Designing an antibody Fv against a DUF370 domain-containing protein

A lysine on a strand of the target sits among the helices and loops of this site, in the company of several arginines and aspartates. The target is a DUF370 domain-containing protein from Terrabacteria group bacterium ANGP1, and the binder is an antibody Fv, numbered sequentially along each chain. All structures and outcomes here come from computer prediction, and none from an experiment.

Target sequence: MPAGGVSCGGTVAVYLHLGGGVVVPIQEIVGIFDSRLLQDNDDNRRFIESARSLGRIRSEVPQADCKAVVVTATGVYTSAISSLTLQRRVTHVQWGLNEG

Starting design: VH: EVQLVESGGGLVQPKGSLKLSCAASGFTFSDFSMNWVRQAPGKGLEWVARIDPKSSGGVTYYADSVKDRFTISRDDSQSMLYLQMNNLKTEDTAMYYCVRKYFQYWGQGTSVTVSS VL: DIQMTQSPASLSASVGETVTITCRASGNVEDDLAWFQQKQGKSPQLLVYNTETLADGVPSRFSGSGSGTQYSLKINSLQPEDFGSYYCQHDYELPYTFGGGTKLEIK

Co-folded model of the target and the binder:
């Protein structure tokens, strides 16, 4: 599902849906990364391992189903939705916010 | 360096059996789903089976064309992937590839010929 | 099951030409689309994943595009090493399926 919101002259809270009922405020998103970046990149693998050991994984799909990693100001999420699809959903909402 | 090396192919008669192996190195084998993909001579690619990490439940999946005849399995302590092929048919003749999930790393393949 | 229809099945081109291979999915694969190159006698090699992302070491003359059910691989300024077979593949849901392939031959 694409992210959505309502604008009527005030503040709008907008969320990105990651599947499985999980949502993230778009304003908190630092980056959206393809899961392939984790498998053979030592720095990225250490980042995720560190986030897990520090309890900063906010929501996680099974590793076998993971297609994207979403990094936010408050923690890390994984998703079965591809990183390109998630990025396109964020871009669509941001254009809507800028126009509205 | 990620390496996948298949073995165990050969010539077998219809209704026979064969067990393929894939030796993996250069990565933490137990963390990855693994696949078999095959290619009949002069033909395209066909996904055959997938096995998930034990940490994700160890679930196995099969293409309809091989279901109930083939069994995918893994030995994480030896970093080995297996494909037990039973009741073989001439249409199973193919090069069989061991493939790590996201399909970036492929073995060289092992050839299976099912012929009377 | 989602079927991948790839066209053309074969293509003759000269070094330096630009070619485009297309792939149509029978259902939305939500950008979970990859392209592989297979040289004669060799294993397939990943070129593009996630519709448009080049795999490590793949030259920038390759580019992928598309969304939904329609996807393309473009090869600019063909080099001698680009001749071989090309396959699209989705990994959106099981069973994973490949296109029928495009054999790219030197003219």
């Amino acid at each position: 599902m694409p992210a959505g919101g309502v604008s009527c002259g005030g503040t709008v809270a907008v969320y990105l849906h990651l599947g499985g009922g999980v949502v993230v405020p778009i304003q908190e998103i630092v980056g959206i990364f393809d899961s392939r970046l984790l498998q053979d990149n030592d720095d990225n693998r250490r980042f995720i391992e560190s986030a897990r050991s520090l309890g900063r994984i906010r929501s996680e799909v099974p590793q076998a189903d993971c297609k994207a990693v979403v990094v936010t100001a408050t923690g890390v999420y994984t998703s079965a939705i591809s990183s390109l699809t998630l990025q396109r959903r964020v871009t669509h909402v941001q254009w809507g916010l800028n126009e509205g | 360096e990620v390496q996948l090396v298949e073995s165990g192919g050969g010539l077998v008669q219809p209704k026979g059996s064969l067990k393929l192996s894939c030796a993996a190195s250069g990565f933490t084998f137990s963390d990855f789903s693994m696949n078999w993909v095959r290619q009949a001579p002069g033909k395209g690619l066909e996904w055959v089976a997938r096995i998930d990490p034990k940490s994700s439940g160890g679930v196995t999946y099969y293409a309809d064309s091989v279901k109930d005849r083939f069994t995918i399995s893994r030995d994480d302590s030896q970093s080995m992937l297996y494909l037990q092929m039973n009741n073989l048919k001439t249409e199973d003749t193919a090069m069989y590839y061991c493939v790590r999930k996201y399909f970036q790393y492929w073995g060289q393949g092992t050839s299976v010929t099912v012929s009377s | 099951d989602i079927q991948m229809t790839q066209s053309p099945a074969s293509l003759s081109a000269s070094v330096g030409e630009t070619v485009t291979i297309t792939c149509r999915a029978s259902g939305n694969v939500e950008d979970d689309l990859a392209w592989f190159q297979q040289k004669q006698g060799k294993s397939p090699q990943l070129l593009v994943y996630n519709t448009e992302t080049l795999a490590d070491g793949v030259p920038s003359r390759f580019s992928g595009s598309g969304s939904g059910t329609q996807y393309s691989l473009k090869i600019n300024s063909l080099q001698p090493e680009d001749f071989g077979s090309y396959y699209c593949q989705h990994d959106y849901e099981l069973p994973y399926t490949f296109g029928g392939g495009t054999k790219l031959e030197i003219k």

That lysine, target Lys67, forms a salt bridge with light-chain Asp32. Nearby light-chain acids meet target Arg88 and Arg89, while heavy-chain arginines pair with target Asp40 and Asp65. Each design is made from, and compared with, the parent sequence, meaning the best one so far.

The first design puts alanine in place of heavy-chain Ser56 and aspartate in place of heavy-chain Tyr102, and computed binding goes down. In the parent sequence, Ser56 in CDR-H2 only grazes the target. Tyr102 in CDR-H3 lies against target Arg36 and Gln39 and hydrogen-bonds to Ser35 and the Cys66 backbone. Trading that ring for a short acid is the likelier cause, though the new complex cannot be modelled reliably.

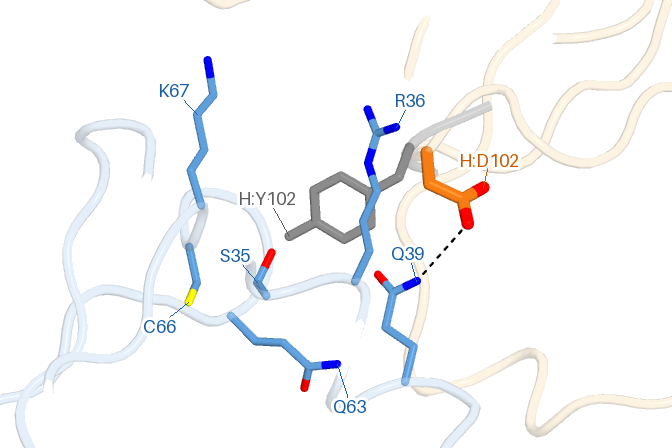
Aspartate (orange) in place of heavy-chain Tyr102 (gray), with target residues including Ser35, Arg36, Gln39 and Cys66 in blue. The close-ups each come from a single predicted structure, whose polar contacts are dashed; the description keeps to bonds found in a majority of the models.

With threonine in place of heavy-chain Asp52 and aspartate in place of light-chain Glu30, computed binding falls. Asp52 in CDR-H2 rests on target Ala64, and Glu30 in CDR-L1 pairs with target Arg89. One change removes a charge and the other only shortens an acid, but without a dependable structure their effects cannot be separated.

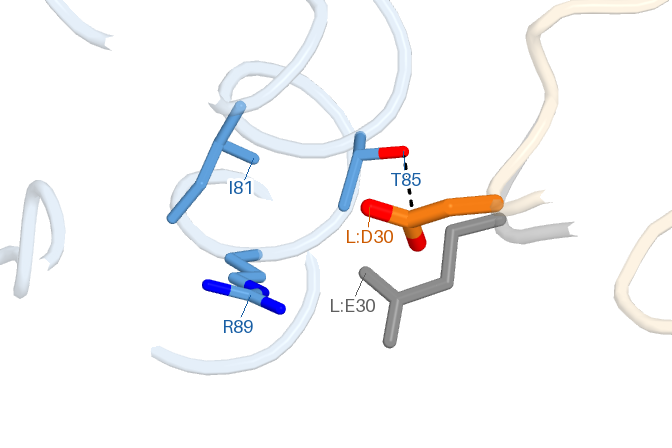
Aspartate in place of light-chain Glu30, with target Ile81, Thr85 and Arg89.

Glutamine in place of light-chain Asp91 leaves computed binding about the same. This CDR-L3 residue hydrogen-bonds to target Lys67 through its own backbone, and glutamine keeps that bond. The negative charge seems dispensable in this setting, but the change is not carried forward.

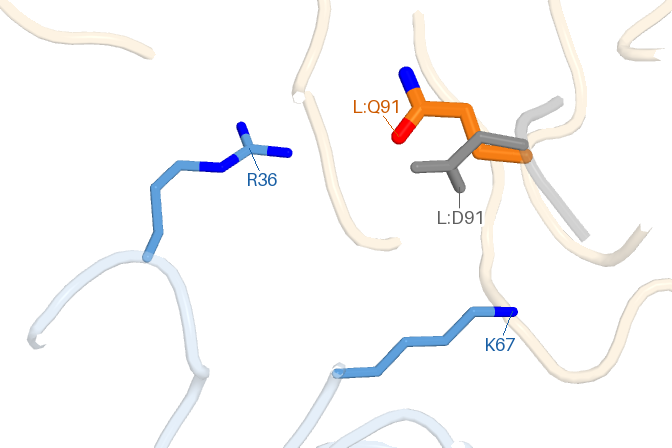
Glutamine in place of light-chain Asp91, with target Arg36 and Lys67.

Phenylalanine in place of heavy-chain Pro53 comes with asparagine in place of heavy-chain Tyr102, and computed binding holds roughly steady. The new CDR-H2 ring settles against target Gln63 and Ala64, where proline hardly reaches. Asparagine stays against target Arg36 and hydrogen-bonds to it and to Gln39, but lacks tyrosine's bonds to Ser35 and Cys66. Gains and losses may cancel, and neither change is kept.

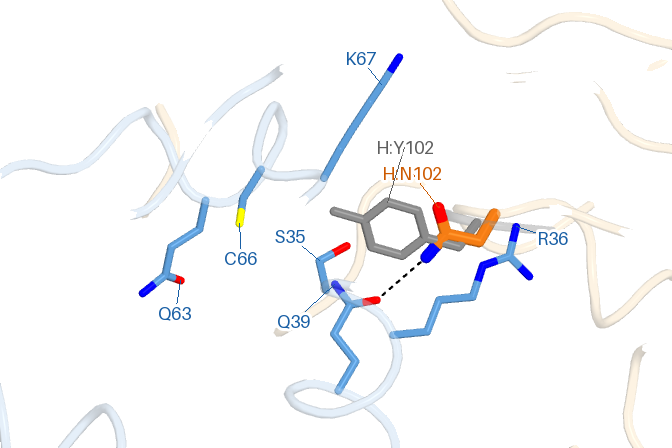
Asparagine in place of heavy-chain Tyr102, with target Ser35, Arg36, Gln39 and Cys66.

Histidine in place of heavy-chain Arg100, together with tyrosine in place of heavy-chain Lys101, lowers computed binding. In the parent CDR-H3, Arg100 makes a salt bridge with target Asp40 and Lys101 bonds to the target Ala64 backbone. Largely neutral rings probably substitute poorly for these long, positive side chains, although the resulting arrangement is uncertain.

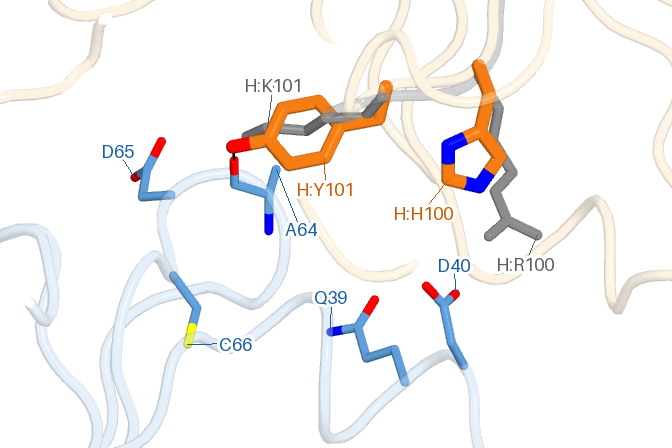
Histidine and tyrosine in place of heavy-chain Arg100 and Lys101, with target Asp40, Ala64 and Asp65.

Isoleucine in place of heavy-chain Phe32 makes little difference to computed binding. The CDR-H1 ring leans on target Gln39, which the smaller isoleucine only brushes. That packing appears to contribute little, and the parent sequence stands.

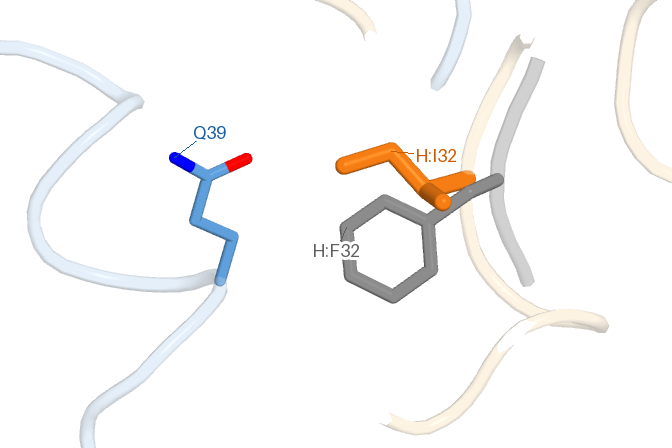
Isoleucine in place of heavy-chain Phe32, with target Gln39.

When tyrosine goes in place of heavy-chain Arg50, computed binding goes down. The CDR-H2 arginine forms a salt bridge with target Asp65, which a neutral ring cannot reproduce. Losing that pairing is a plausible cause, but the tyrosine's position is unresolved.

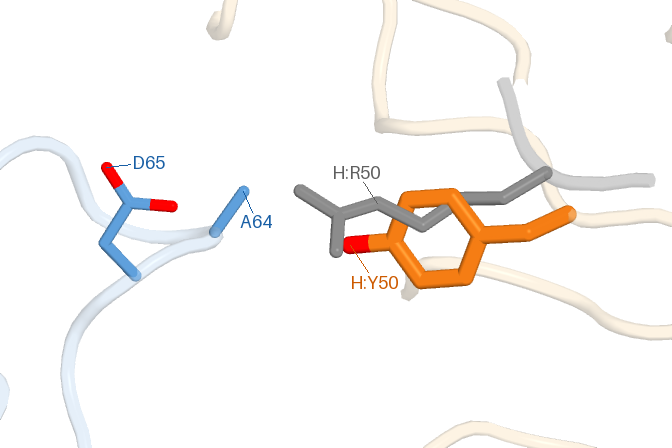
Tyrosine in place of heavy-chain Arg50, with target Ala64 and Asp65.

The next design has tyrosine in place of heavy-chain Arg100 and tryptophan in place of light-chain Asn50. Computed binding drops sharply. The parent's Arg100 pairs with target Asp40, and Asn50 in CDR-L2 hydrogen-bonds to target Ser83. No trustworthy complex emerges, so the lost charge and the bulk added at a small polar contact both remain possible causes.

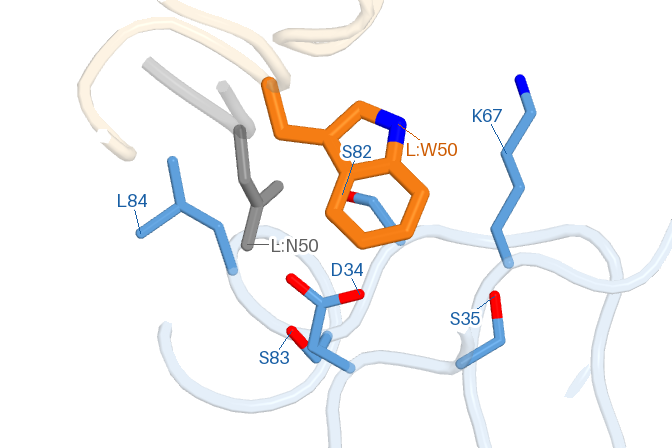
Tryptophan in place of light-chain Asn50, with target Asp34, Lys67 and Ser83.

With isoleucine in place of both heavy-chain Arg50 and light-chain Thr51, computed binding declines. Thr51 in CDR-L2 touches target Leu84, a reasonable neighbour for isoleucine, while Arg50 is the partner of target Asp65. The structure is uncertain, but the result agrees with the earlier cost of replacing Arg50 alone.

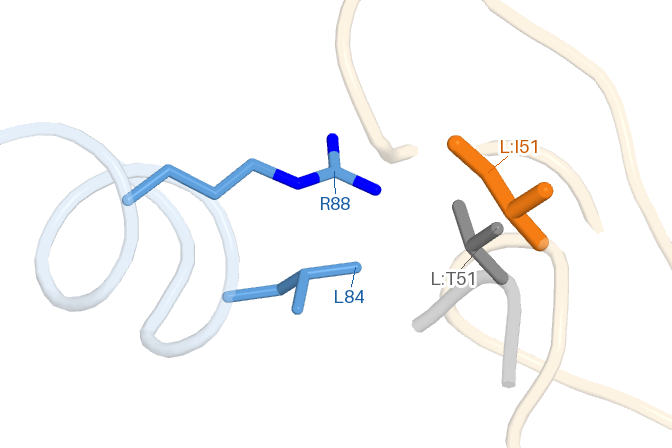
Isoleucine in place of light-chain Thr51, with target Leu84 and Arg88.

Isoleucine in place of light-chain Asp31 and glycine in place of light-chain Asp91 send computed binding far down. Asp31 in CDR-L1 fits a target helix, touching Leu84, hydrogen-bonding to Thr85 and pairing with Arg88. An isoleucine side chain offers neither polar interaction, and glycine may loosen the backbone that holds target Lys67. Both explanations are inferences, since the Fv cannot be placed with confidence.

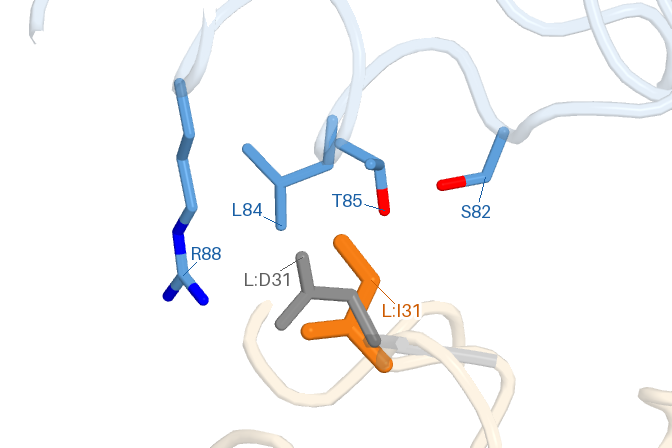
Isoleucine in place of light-chain Asp31, with target Leu84, Thr85 and Arg88.

Asparagine in place of heavy-chain Ser33 brings computed binding down. This CDR-H1 serine only skims target Ala64, so its contacts do not explain the loss. There may be too little room for a larger side chain, but no reliable structure confirms it.

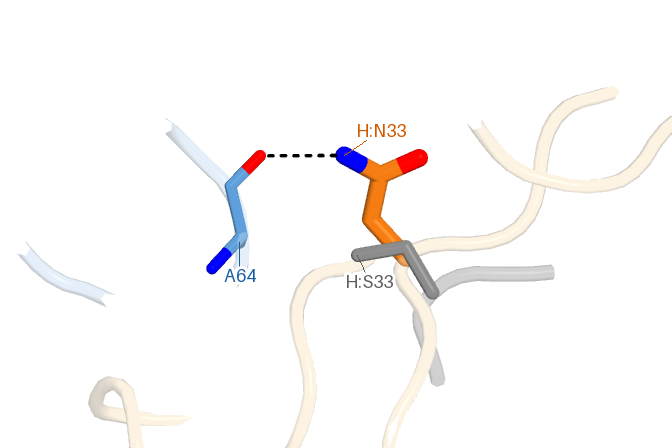
Asparagine in place of heavy-chain Ser33, with target Ala64.

With arginine in place of heavy-chain Lys101 and aspartate in place of light-chain Glu30, computed binding goes up. Arginine keeps the bond to the target Ala64 backbone, despite approaching the like charge of Lys67. Aspartate keeps the salt bridge to target Arg89 and the bonds from its backbone to Ser82 and Thr85.

Around them, heavy-chain Tyr102 leaves target Ser35 for the Gln63 and Ala64 backbones, heavy-chain Ser33 takes over from heavy-chain Asp31 in bonding to target Gln63, and heavy-chain Asp52 loses its packing. The gain may come from this resettling, though neither change can be credited alone. Both enter the parent sequence.

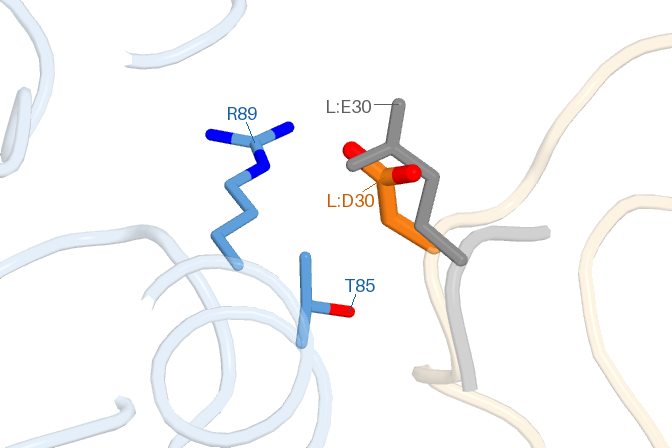
Aspartate in place of light-chain Glu30, with target Thr85 and Arg89.

Proline in place of heavy-chain Asp31 is paired with glutamate in place of light-chain Asp91, and computed binding falls steeply. Heavy-chain Asp31 now scarcely meets target Gln63, whereas light-chain Asp91 has a salt bridge to target Arg36 besides its bond to Lys67. Proline may distort CDR-H1, or the longer acid may fit badly; the prediction is too uncertain to say.

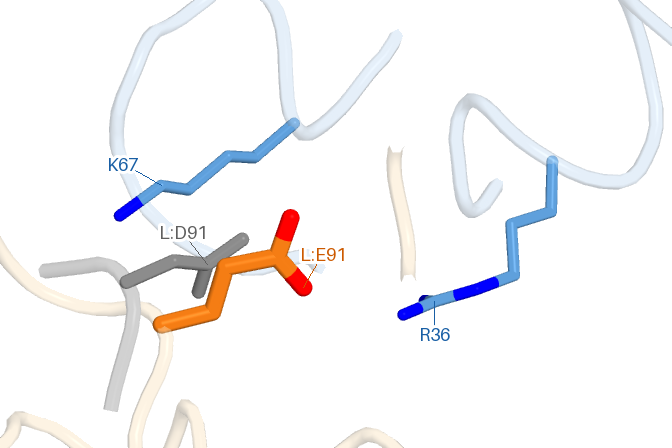
Glutamate in place of light-chain Asp91, with target Arg36 and Lys67.

Phenylalanine in place of heavy-chain Tyr102 raises computed binding. Removing the hydroxyl gives up hydrogen bonds to the target backbone at Gln63, Ala64 and Cys66. The ring stays on target Arg36 and now also presses against Cys66 and Lys67, while heavy-chain Phe32 gains contact with target Gln63. This spot seems to reward nonpolar packing, perhaps because a buried hydroxyl must shed its water. The change is carried forward.

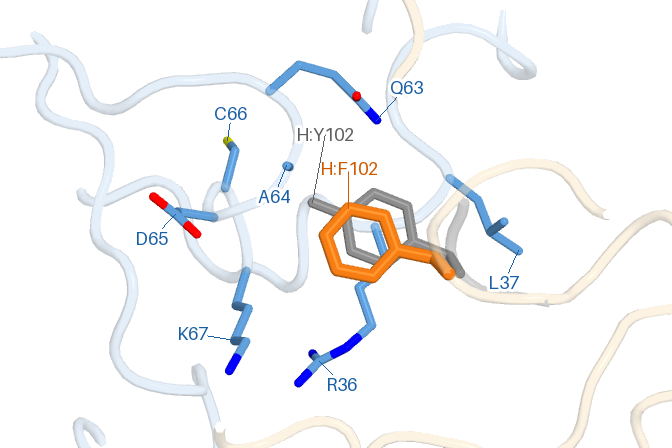
Phenylalanine in place of heavy-chain Tyr102, with target Arg36, Gln63, Ala64, Cys66 and Lys67.

Lysine goes in place of heavy-chain Gln104 and asparagine in place of light-chain Glu52, and computed binding rises. The CDR-H3 lysine lies on target Leu37 as glutamine does, while the shorter CDR-L2 residue draws away from target Leu84. These contacts do not explain the gain, though a more positive binder might suit target Asp34 and Asp40. Both changes join the parent sequence.

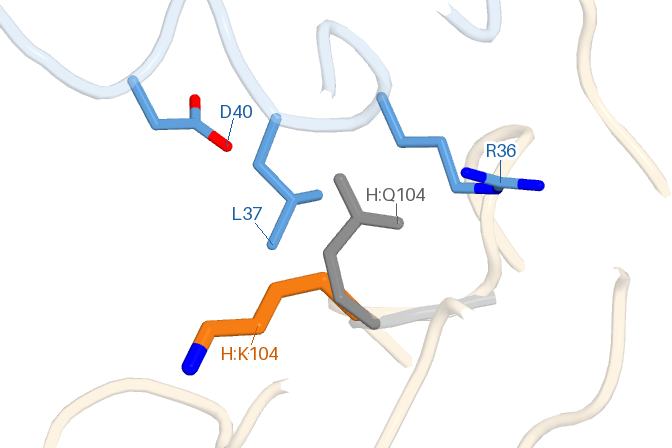
Lysine in place of heavy-chain Gln104, with target Arg36, Leu37 and Asp40.

With leucine in place of light-chain Asp91, computed binding goes down a long way. The parent's contact here runs from its backbone to target Lys67, and the leucine design yields no dependable complex. Since glutamine is tolerated in the starting sequence, the trouble is more plausibly a branched, greasy side chain in polar surroundings than loss of charge alone.

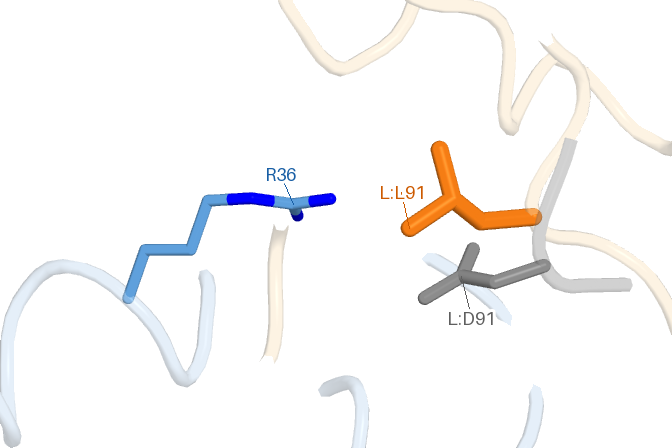
Leucine in place of light-chain Asp91, with target Arg36.

Glutamate in place of light-chain Asp31, with arginine in place of light-chain Tyr49, cuts computed binding severely. Glutamate still meets target Leu84, Thr85 and Arg88, losing only the bond to the Thr85 backbone. The framework tyrosine spreads across target Asp34, Arg36 and Leu37, whereas arginine reaches Asp40 but sets a positive charge beside Arg36. Heavy-chain Phe102 also slips off target Lys67, and heavy-chain Lys104 off Leu37. Repulsion and disturbed packing may outweigh the new salt bridge, though the longer acid could contribute.

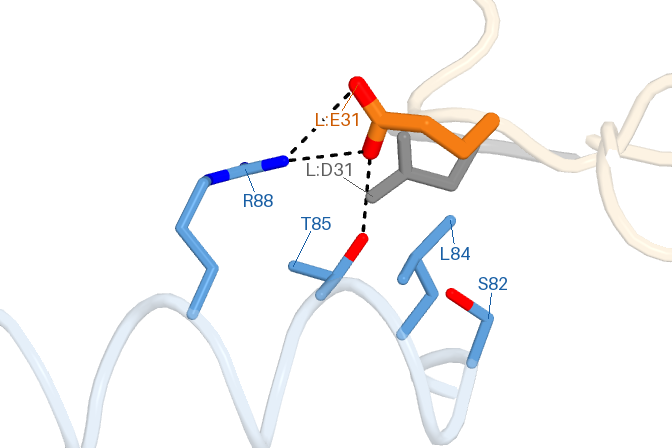
Glutamate in place of light-chain Asp31, with target Leu84, Thr85 and Arg88.

Glutamine in place of heavy-chain Phe32 and glycine in place of heavy-chain Ser56 leave computed binding essentially level. Glutamine exchanges ring packing on target Gln39 and Gln63 for hydrogen bonds to the same residues, and glycine gives up a faint touch on target Pro62. The trade looks even, and neither change is kept.

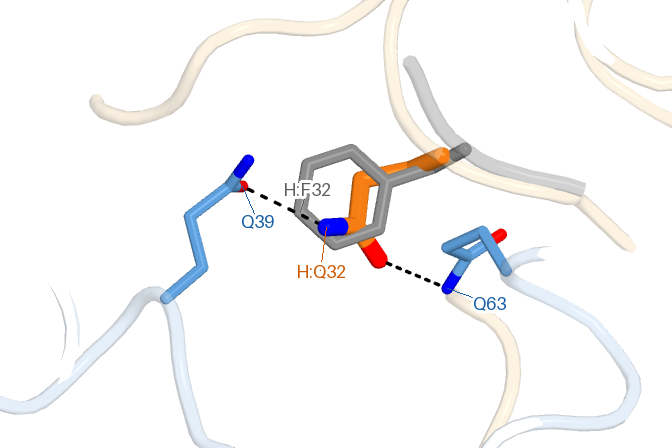
Glutamine in place of heavy-chain Phe32, with target Gln39 and Gln63.

The best design overall carries heavy-chain Arg101, Phe102 and Lys104 with light-chain Asp30 and Asn52. Its computed binding is far above that of the start, and its interface is predicted with confidence.

Final design: VH: EVQLVESGGGLVQPKGSLKLSCAASGFTFSDFSMNWVRQAPGKGLEWVARIDPKSSGGVTYYADSVKDRFTISRDDSQSMLYLQMNNLKTEDTAMYYCVRRFFKYWGQGTSVTVSS VL: DIQMTQSPASLSASVGETVTITCRASGNVDDDLAWFQQKQGKSPQLLVYNTNTLADGVPSRFSGSGSGTQYSLKINSLQPEDFGSYYCQHDYELPYTFGGGTKLEIK

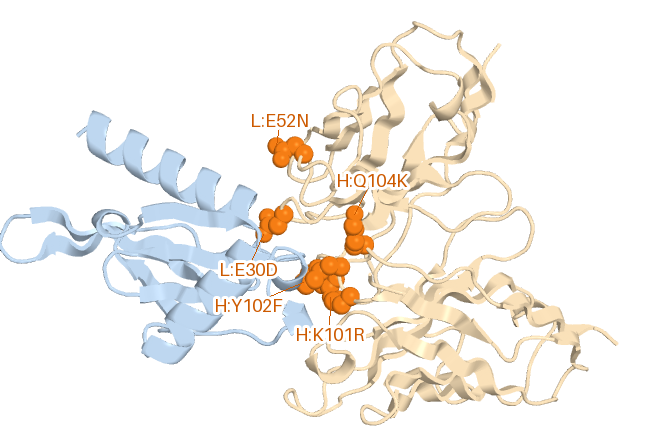
The whole final complex, with the target pale blue, the binder pale orange and side chains that differ from the start as orange spheres.

The predictions favor light-chain acids facing the target's basic residues: Asp30 with Arg89, Asp31 with Arg88, and Asp32 with Arg36 and Lys67. Beside them, the best design retains aromatic light-chain Tyr49 across target Asp34, Arg36 and Leu37, small polar Asn50 at target Ser83, and Asp91 with its backbone on target Lys67.

On the heavy chain they favor a positive Arg100 for target Asp40, a long hydrogen-bond donor at 101 for the target Ala64 backbone, and phenylalanine at 102 against target Arg36, Cys66 and Lys67. That phenylalanine is the only gain traced to a single change; the others are supported as pairs. Heavy-chain Arg50 and the small Ser33 are worth keeping, although the Arg50 salt bridge is absent from the final predicted contacts. Heavy-chain position 32 is permissive.

The predictions disfavor leucine at light-chain 91, and designs with glycine or glutamate there also fare badly. Other things to avoid, each seen only alongside a second change, are replacing heavy-chain Arg100 or light-chain Asp31, an acid at heavy-chain 102, a bulky ring at light-chain 50, and a positive charge at light-chain 49 next to target Arg36.